Minibinder mutations against a DUF1934 domain-containing protein

Target, a DUF1934 domain-containing protein: MKRVLVGVKSIQRDADGQDTVIEMVSPGEYHEKNDTKYIMYNETELSGMEGSHTTIKLKPRSIVLIRNGKVSMRHEYVLGETRQTVYETPFGELHMAFKTHELESTLQDGIGKIHLGYDISVSGEWQYYNQLDIVLQEELEYGTKGQAQARN

Starting binder: MKKYSDPELERIAQGIVDDLERQGLVPPENEDADPSDYSIPLWNFAFILRRVLRQIRARRRARQ

The predicted pose of the binder on its target:
Amino acid sequence: MKRVLVGVKSIQRDADGQDTVIEMVSPGEYHEKNDTKYIMYNETELSGMEGSHTTIKLKPRSIVLIRNGKVSMRHEYVLGETRQTVYETPFGELHMAFKTHELESTLQDGIGKIHLGYDISVSGEWQYYNQLDIVLQEELEYGTKGQAQARN
Amino acid sequence: MKKYSDPELERIAQGIVDDLERQGLVPPENEDADPSDYSIPLWNFAFILRRVLRQIRARRRARQ
Repeated sequence: MKRVLVGVKSIQRDADGQDTVIEMVSPGEYHEKNDTKYIMYNETELSGMEGSHTTIKLKPRSIVLIRNGKVSMRHEYVLGETRQTVYETPFGELHMAFKTHELESTLQDGIGKIHLGYDISVSGEWQYYNQLDIVLQEELEYGTKGQAQARN
Repeated sequence: MKKYSDPELERIAQGIVDDLERQGLVPPENEDADPSDYSIPLWNFAFILRRVLRQIRARRRARQ
């Protein structure tokens, strides 16, 4: 386990070319086992929300994003493929699909970038093209400032 | 992939969004909120569902 600073940027582009950008930075942990790179961070400690935990599992041609909390989510993205997810809720099942166009990584020993680009569909209807850029830096490069969002 | 009718999908999507807002997991749509105070996966989830709702309502208005 290596302590890292995790920067996450999401850019959502609709059919009209309008972009919505969301960014955050969180302290986290990096671990590597076999061909899988693991990135883990607790959103709630930084956002002031309840104990939510995010795990990112990166392989050469796939990435899985897992969020555990009051609402849990699991999104699998496989380069060149469409993957489906069913969310069971008290209101019914929500069917989503992710068609992955881009997945690139420069991560080495917990330093570098992940770039993910994909289409999102709900109930068979396209909604957005999304880009997710994840940047990891050593906490030591930022010193103790690695918990910058938590200093809010 | 299962396709819902517009009324079925509207009920599901609205229920989820209302519940997320009630729990304080996402801000109300018209509120000027700091995204860094929220989970990006949940924020994106609500954002997608709200767009689905807008599409359903726009289709309904176009038929009137």

Nothing was measured in the lab: all structures and effects on binding are computed predictions.

Candidate 1. Once P41E was adopted, the binder was predicted to hold the target more tightly. Binder P41, near the start of helix 2, had rested against target R67. The glutamate kept that contact but lay close to the like-charged target E43, so the contacts do not readily explain the gain. Removing proline's backbone constraint may have helped. P41E became the incumbent.

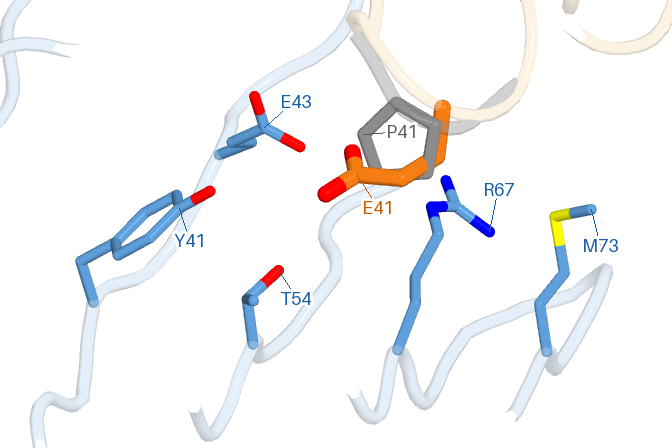
P41E near target E43 and R67, with the old side chain gray, the new one orange and target residues blue. Throughout, dashed lines are the polar contacts of just the one model drawn; some don't hold up in repeat predictions, and the text doesn't count them.

Candidate 2. For the R51H variant, predicted affinity held steady. Binder R51, in helix 2, had formed a salt bridge with target D14 and a hydrogen bond to the backbone of target Q127. The shorter histidine lost the bridge but bonded to Q127 and stayed against target Y128, suggesting that the charge pair was dispensable. R51 was retained.

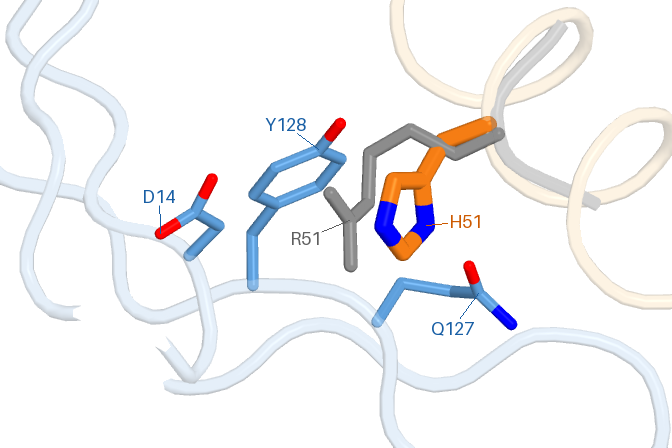
R51H with target D14, Q127 and Y128.

Candidate 3. When D37V was applied to the binder, modelled binding stayed flat. In the loop before helix 2, aspartate and valine both touched target L46 and made a backbone-to-backbone hydrogen bond with it. Such a bond needs no particular side chain, which probably explains the tolerance. The incumbent stood.

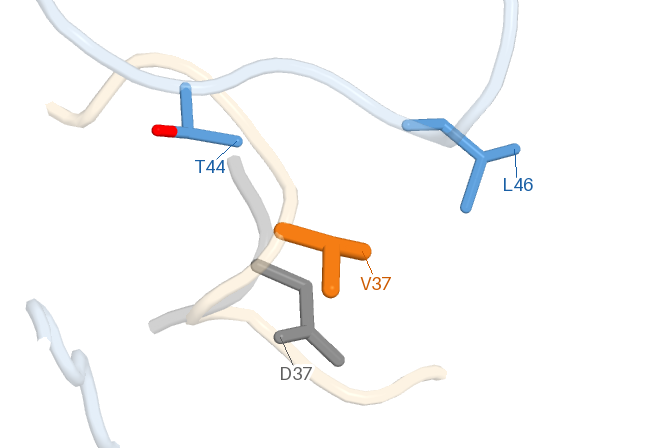
D37V beside target T44 and L46.

Candidate 4. Predicted binding after F45I remained comparable. Binder F45, in helix 2, had sat in a hydrophobic patch formed by target M73, Y87, L94 and M96. Isoleucine lost touch with L94 but kept the rest, so the patch apparently did not require an aromatic ring. The mutation was not kept.

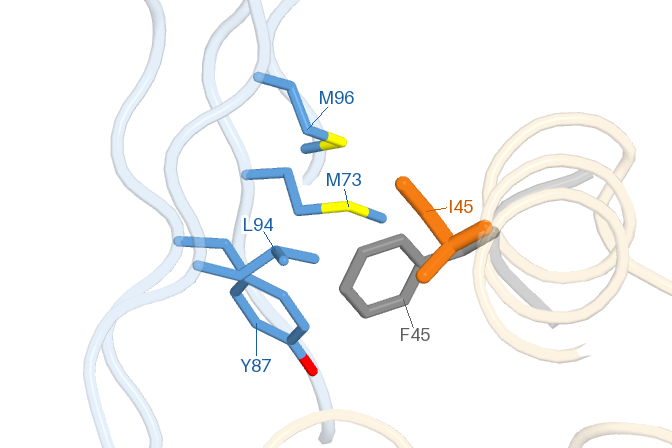
F45I among target M73, Y87, L94 and M96.

Candidate 5. The predicted effect of I48Y on affinity was detrimental. Binder I48, midway along helix 2, had contacted target I120, V122, Q127 and Y128. Tyrosine reached target M96 and kept I120 and Y128, but lost V122 and Q127. Its large ring may have been hard to fit between the helix and the target's strands. It was set aside.

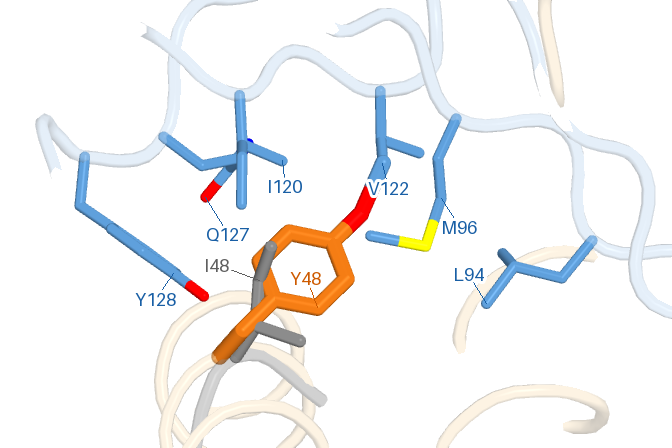
I48Y with target M96, I120, V122, Q127 and Y128.

Candidate 6. Taking on W43Y and Q55H together resulted in a predicted loss of binding. Both lay in helix 2. Tyrosine touched target I22 as tryptophan had, while histidine gave up the glutamine's hydrogen bond to target Q127 and only grazed target E125, W126 and Q127. The missing bond or the smaller ring could have been responsible, since neither mutation was tried alone. Both were dropped.

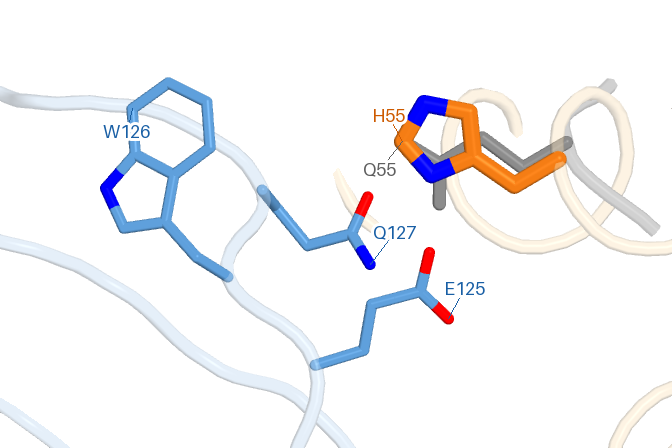
Q55H near target E125, W126 and Q127.

Candidate 7. With E41M in place, the binder was expected to bind the target as before. Methionine removed the like-charge pairing with target E43 and extended the contact from target R67 to L65, M73 and H75. That an uncharged side chain did as well as glutamate suggests that the gain over proline did not require a negative charge. E41 stayed.

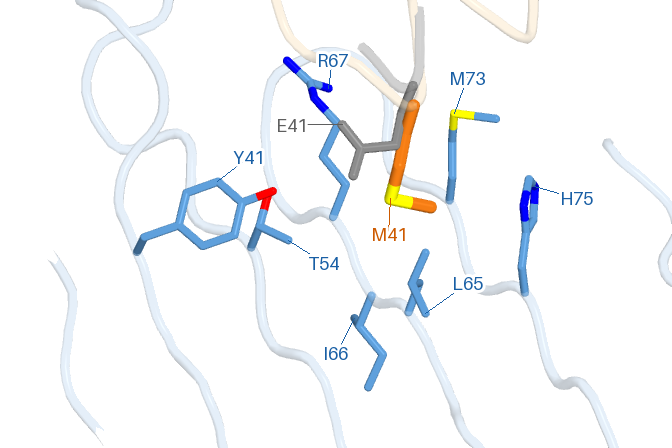
E41M with target L65, R67, M73 and H75.

Candidate 8. For the variant carrying Y4F and E41R, computed affinity declined. In the binder's N-terminal loop, phenylalanine still lay against target E93 and H95 but had no hydroxyl to bond to the E93 backbone. Arginine at binder position 41 touched target L65 and R67, placing one positive side chain beside another. Either change might have been costly, and the incumbent was kept.

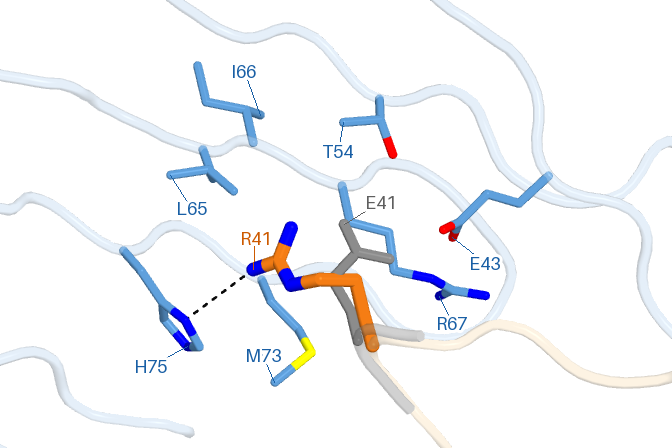
E41R with target E43, L65 and R67.

Candidate 9. When I48T was applied, predicted binding went up. Threonine gave up the isoleucine's contacts with target I120, V122 and Q127, but stayed against target Y128 and hydrogen-bonded to it. Together with the tyrosine result, this suggested that the site suited a small side chain, possibly helped by a hydroxyl, better than a bulky one. The new incumbent carried P41E and I48T.

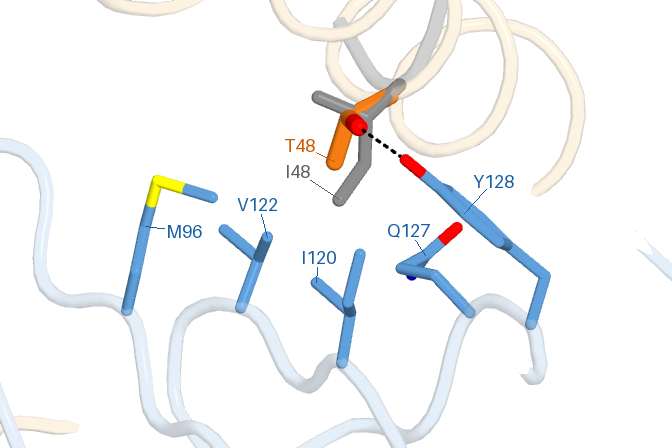
I48T with target I120, V122, Q127 and Y128.

Candidate 10. Modelled binding after P35A was much the same as the incumbent's. Binder P35, in the loop before helix 2, had no consistent target contact in that design, whereas alanine touched target I22. A methyl group buries little surface, which may be why it made no clear difference. P35 remained.

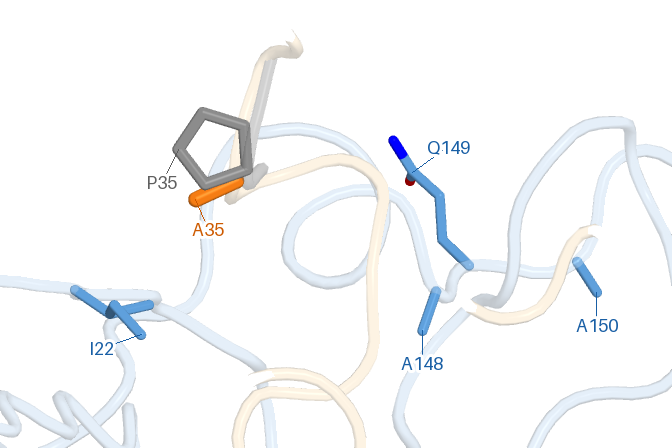
P35A near target I22.

Candidate 11. The expected effect of L49F on affinity was unfavorable. Binder L49, in helix 2, had leaned on target L94, and phenylalanine reached target V122 as well. However, binder F45 lost its contact with L94, and binder Y4 and L9 lost theirs with target S123. The larger ring probably disturbed its neighbors, and it was not adopted.

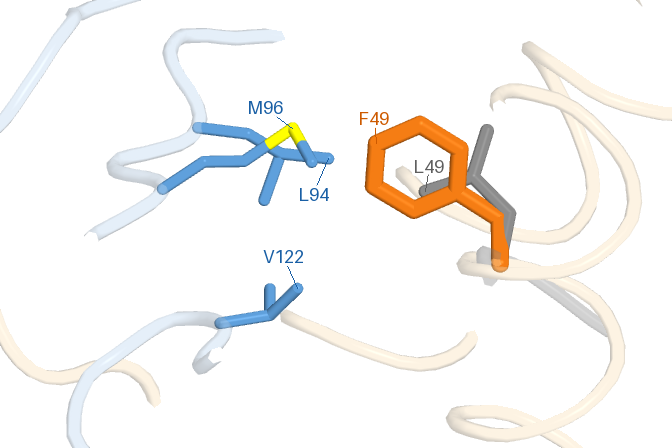
L49F with target L94, M96 and V122.

Candidate 12. Adding Y4S and S36L produced no clear change in predicted binding. Serine at binder position 4 kept the backbone hydrogen bond to target S123 but lost the tyrosine's interactions with target E93 and H95. Leucine at binder loop position 36 reached target M24, where serine had made no lasting contact. A loss and a gain may have cancelled, or both may have been minor. Neither was carried forward.

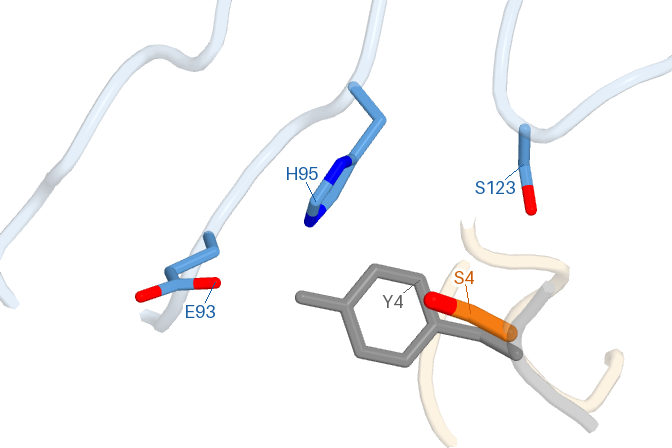
Y4S with target E93, H95 and S123.

Candidate 13. With K2L, the binder was predicted to hold the target about as tightly as before. Leucine, in the N-terminal loop, lay against target H95 as lysine had, although the backbone hydrogen bonds from binder positions 2 and 4 to target S123 disappeared. Neither those bonds nor the lysine's charge seemed essential. The incumbent was unchanged.

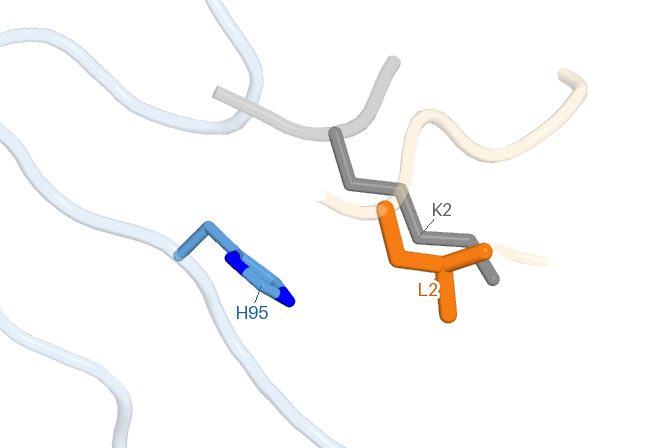
K2L beside target H95.

Candidate 14. For the T48K and L49F variant, predicted affinity fell sharply. Binder T48 had bonded to target Y128 and binder L49 had touched target L94, but the mutant could not be placed reliably on the target, so its contacts are unknown. L49F alone had been less damaging, which suggests that a long, charged lysine in this largely hydrophobic site added to the harm. Both were discarded.

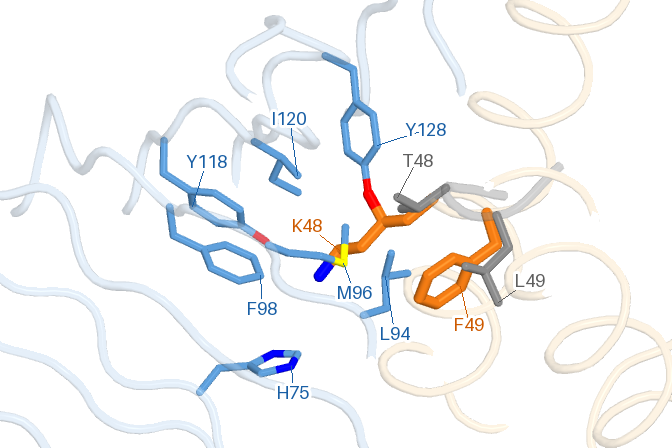
T48K and L49F with target L94, M96, I120 and Y128.

Candidate 15. When F45M and F47R were applied together, computed binding rose. Methionine kept the contacts with target M73 and Y87 but left L94 and M96. Further along helix 2, binder F47 had touched target Q12 and Y128; arginine stayed against Y128 and hydrogen-bonded to target Q12 and T20, a plausible match for those polar side chains. Binder Y4 also gained a bond to the backbone of target H95. The benefit could not be assigned to either mutation alone, and both joined P41E and I48T in the incumbent.

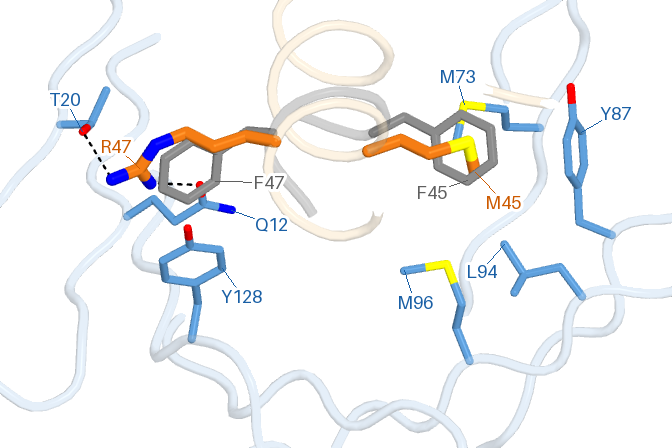
F45M and F47R with target Q12, T20, M73, Y87 and Y128.

Candidate 16. Predicted binding after D19P and S39R deteriorated. Proline in helix 1 lost the aspartate's contact with target F91. Binder S39, just before helix 2, had hydrogen-bonded to target R67. Arginine instead formed a salt bridge with target E43 and bonded to target S52 and the backbones of T44 and E50, but sat near the positive R67. Repulsion there, or a helix distorted by proline, may have outweighed the new bonds. The pair was dropped.

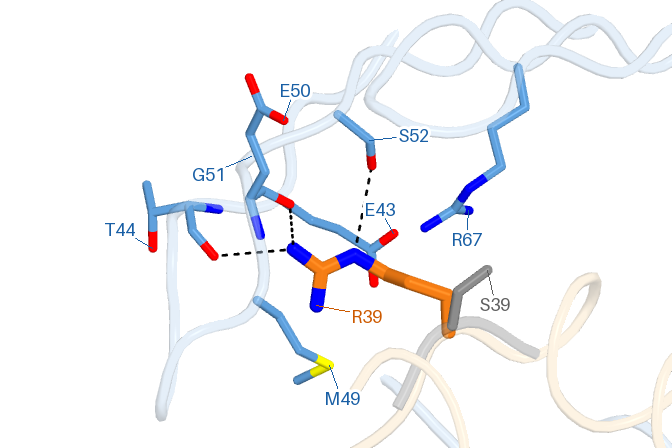
S39R with target E43, T44, E50, S52 and R67.

Candidate 17. R47M had no clear effect on predicted affinity. Methionine lost the arginine's hydrogen bonds to target Q12 and T20 while still lying along target T20 and Y128. A long, flexible side chain covering that surface therefore seemed sufficient, and the bonds alone were unlikely to explain the gain in candidate 15. R47 was retained.

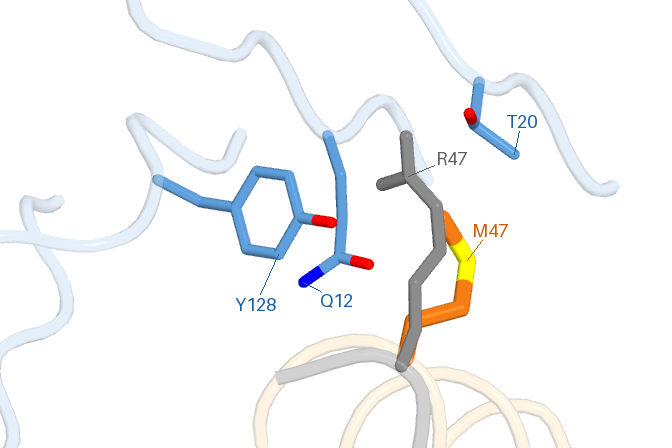
R47M with target Q12, T20 and Y128.

Candidate 18. Taking on Y4F alone resulted in weaker modelled binding. Binder Y4 had hydrogen-bonded to the backbones of target E93 and H95. Phenylalanine touched both residues and kept the backbone bond to target S123, but lacked the hydroxyl, which probably helped anchor the ring against this strand. This may also account for part of the decline in candidate 8, though serine had been tolerated alongside S36L. Y4 stayed.

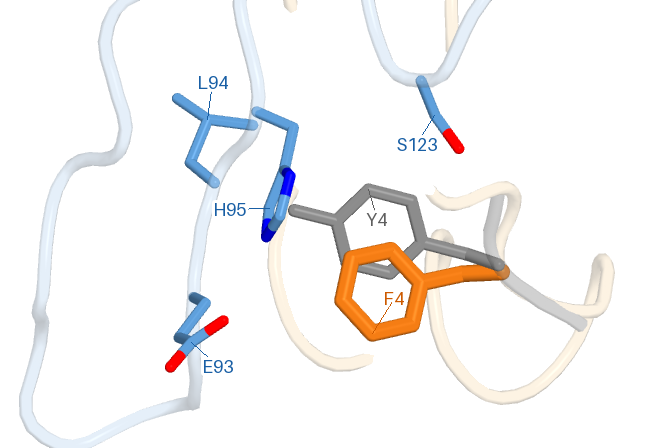
Y4F with target E93, H95 and S123.

Candidate 19. Once V52T was introduced, the binder was predicted to bind about as well as before. Binder V52, in helix 2, had touched target V122 and Q127. The similarly shaped threonine exchanged that packing for a hydrogen bond to Q127, apparently an even trade. The incumbent stood.

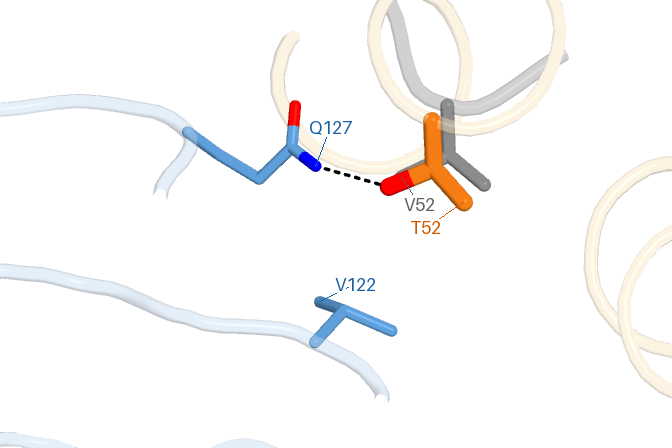
V52T with target V122 and Q127.

The best design overall was candidate 15, carrying P41E, F45M, F47R and I48T. Its modelled interface was confident, and its predicted binding was far better than that of the starting binder.

Final binder: MKKYSDPELERIAQGIVDDLERQGLVPPENEDADPSDYSIELWNMARTLRRVLRQIRARRRARQ

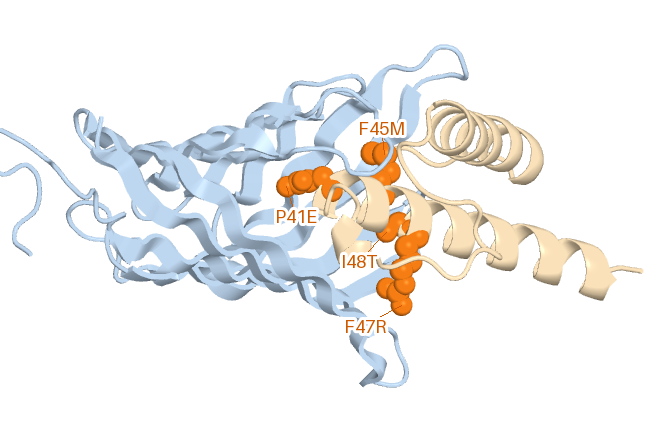
The whole final complex, with the target pale blue, the binder pale orange and the side chains that differ from the start as orange spheres.

The predictions favored a binder that laid helix 2 across the target's strands, with medium-sized hydrophobic side chains at binder position 45, against target M73 and Y87, and position 49, against target L94. Position 48, beside target Y128, did best with a small threonine, although its hydrogen bond was absent from the final model. Position 47 accepted arginine or methionine along target T20 and Y128, and position 41 did better with glutamate or methionine than with proline. In the N-terminal loop, tyrosine was preferred to phenylalanine at position 4, where it bonded to the backbones of target E93 and H95.

Other contacts in the final model were never tested singly. Binder I40 and W43 covered target I22, and binder I16 met target Y87, T89 and L94. Binder S39, N44 and Q55 hydrogen-bonded to target R67, S10 and Q127 respectively, and binder R59 paired with target E125. Binder positions 2, 35, 37, 51 and 52 tolerated the substitutions tried.

The predictions argued against large rings at binder positions 48 and 49 and, most strongly, against lysine at 48 combined with phenylalanine at 49. Arginine near target R67, proline in helix 1, and W43Y with Q55H also call for caution, though each was seen only in a double mutant. Overall, the models favored side chains that fitted the available space over those that simply added contacts.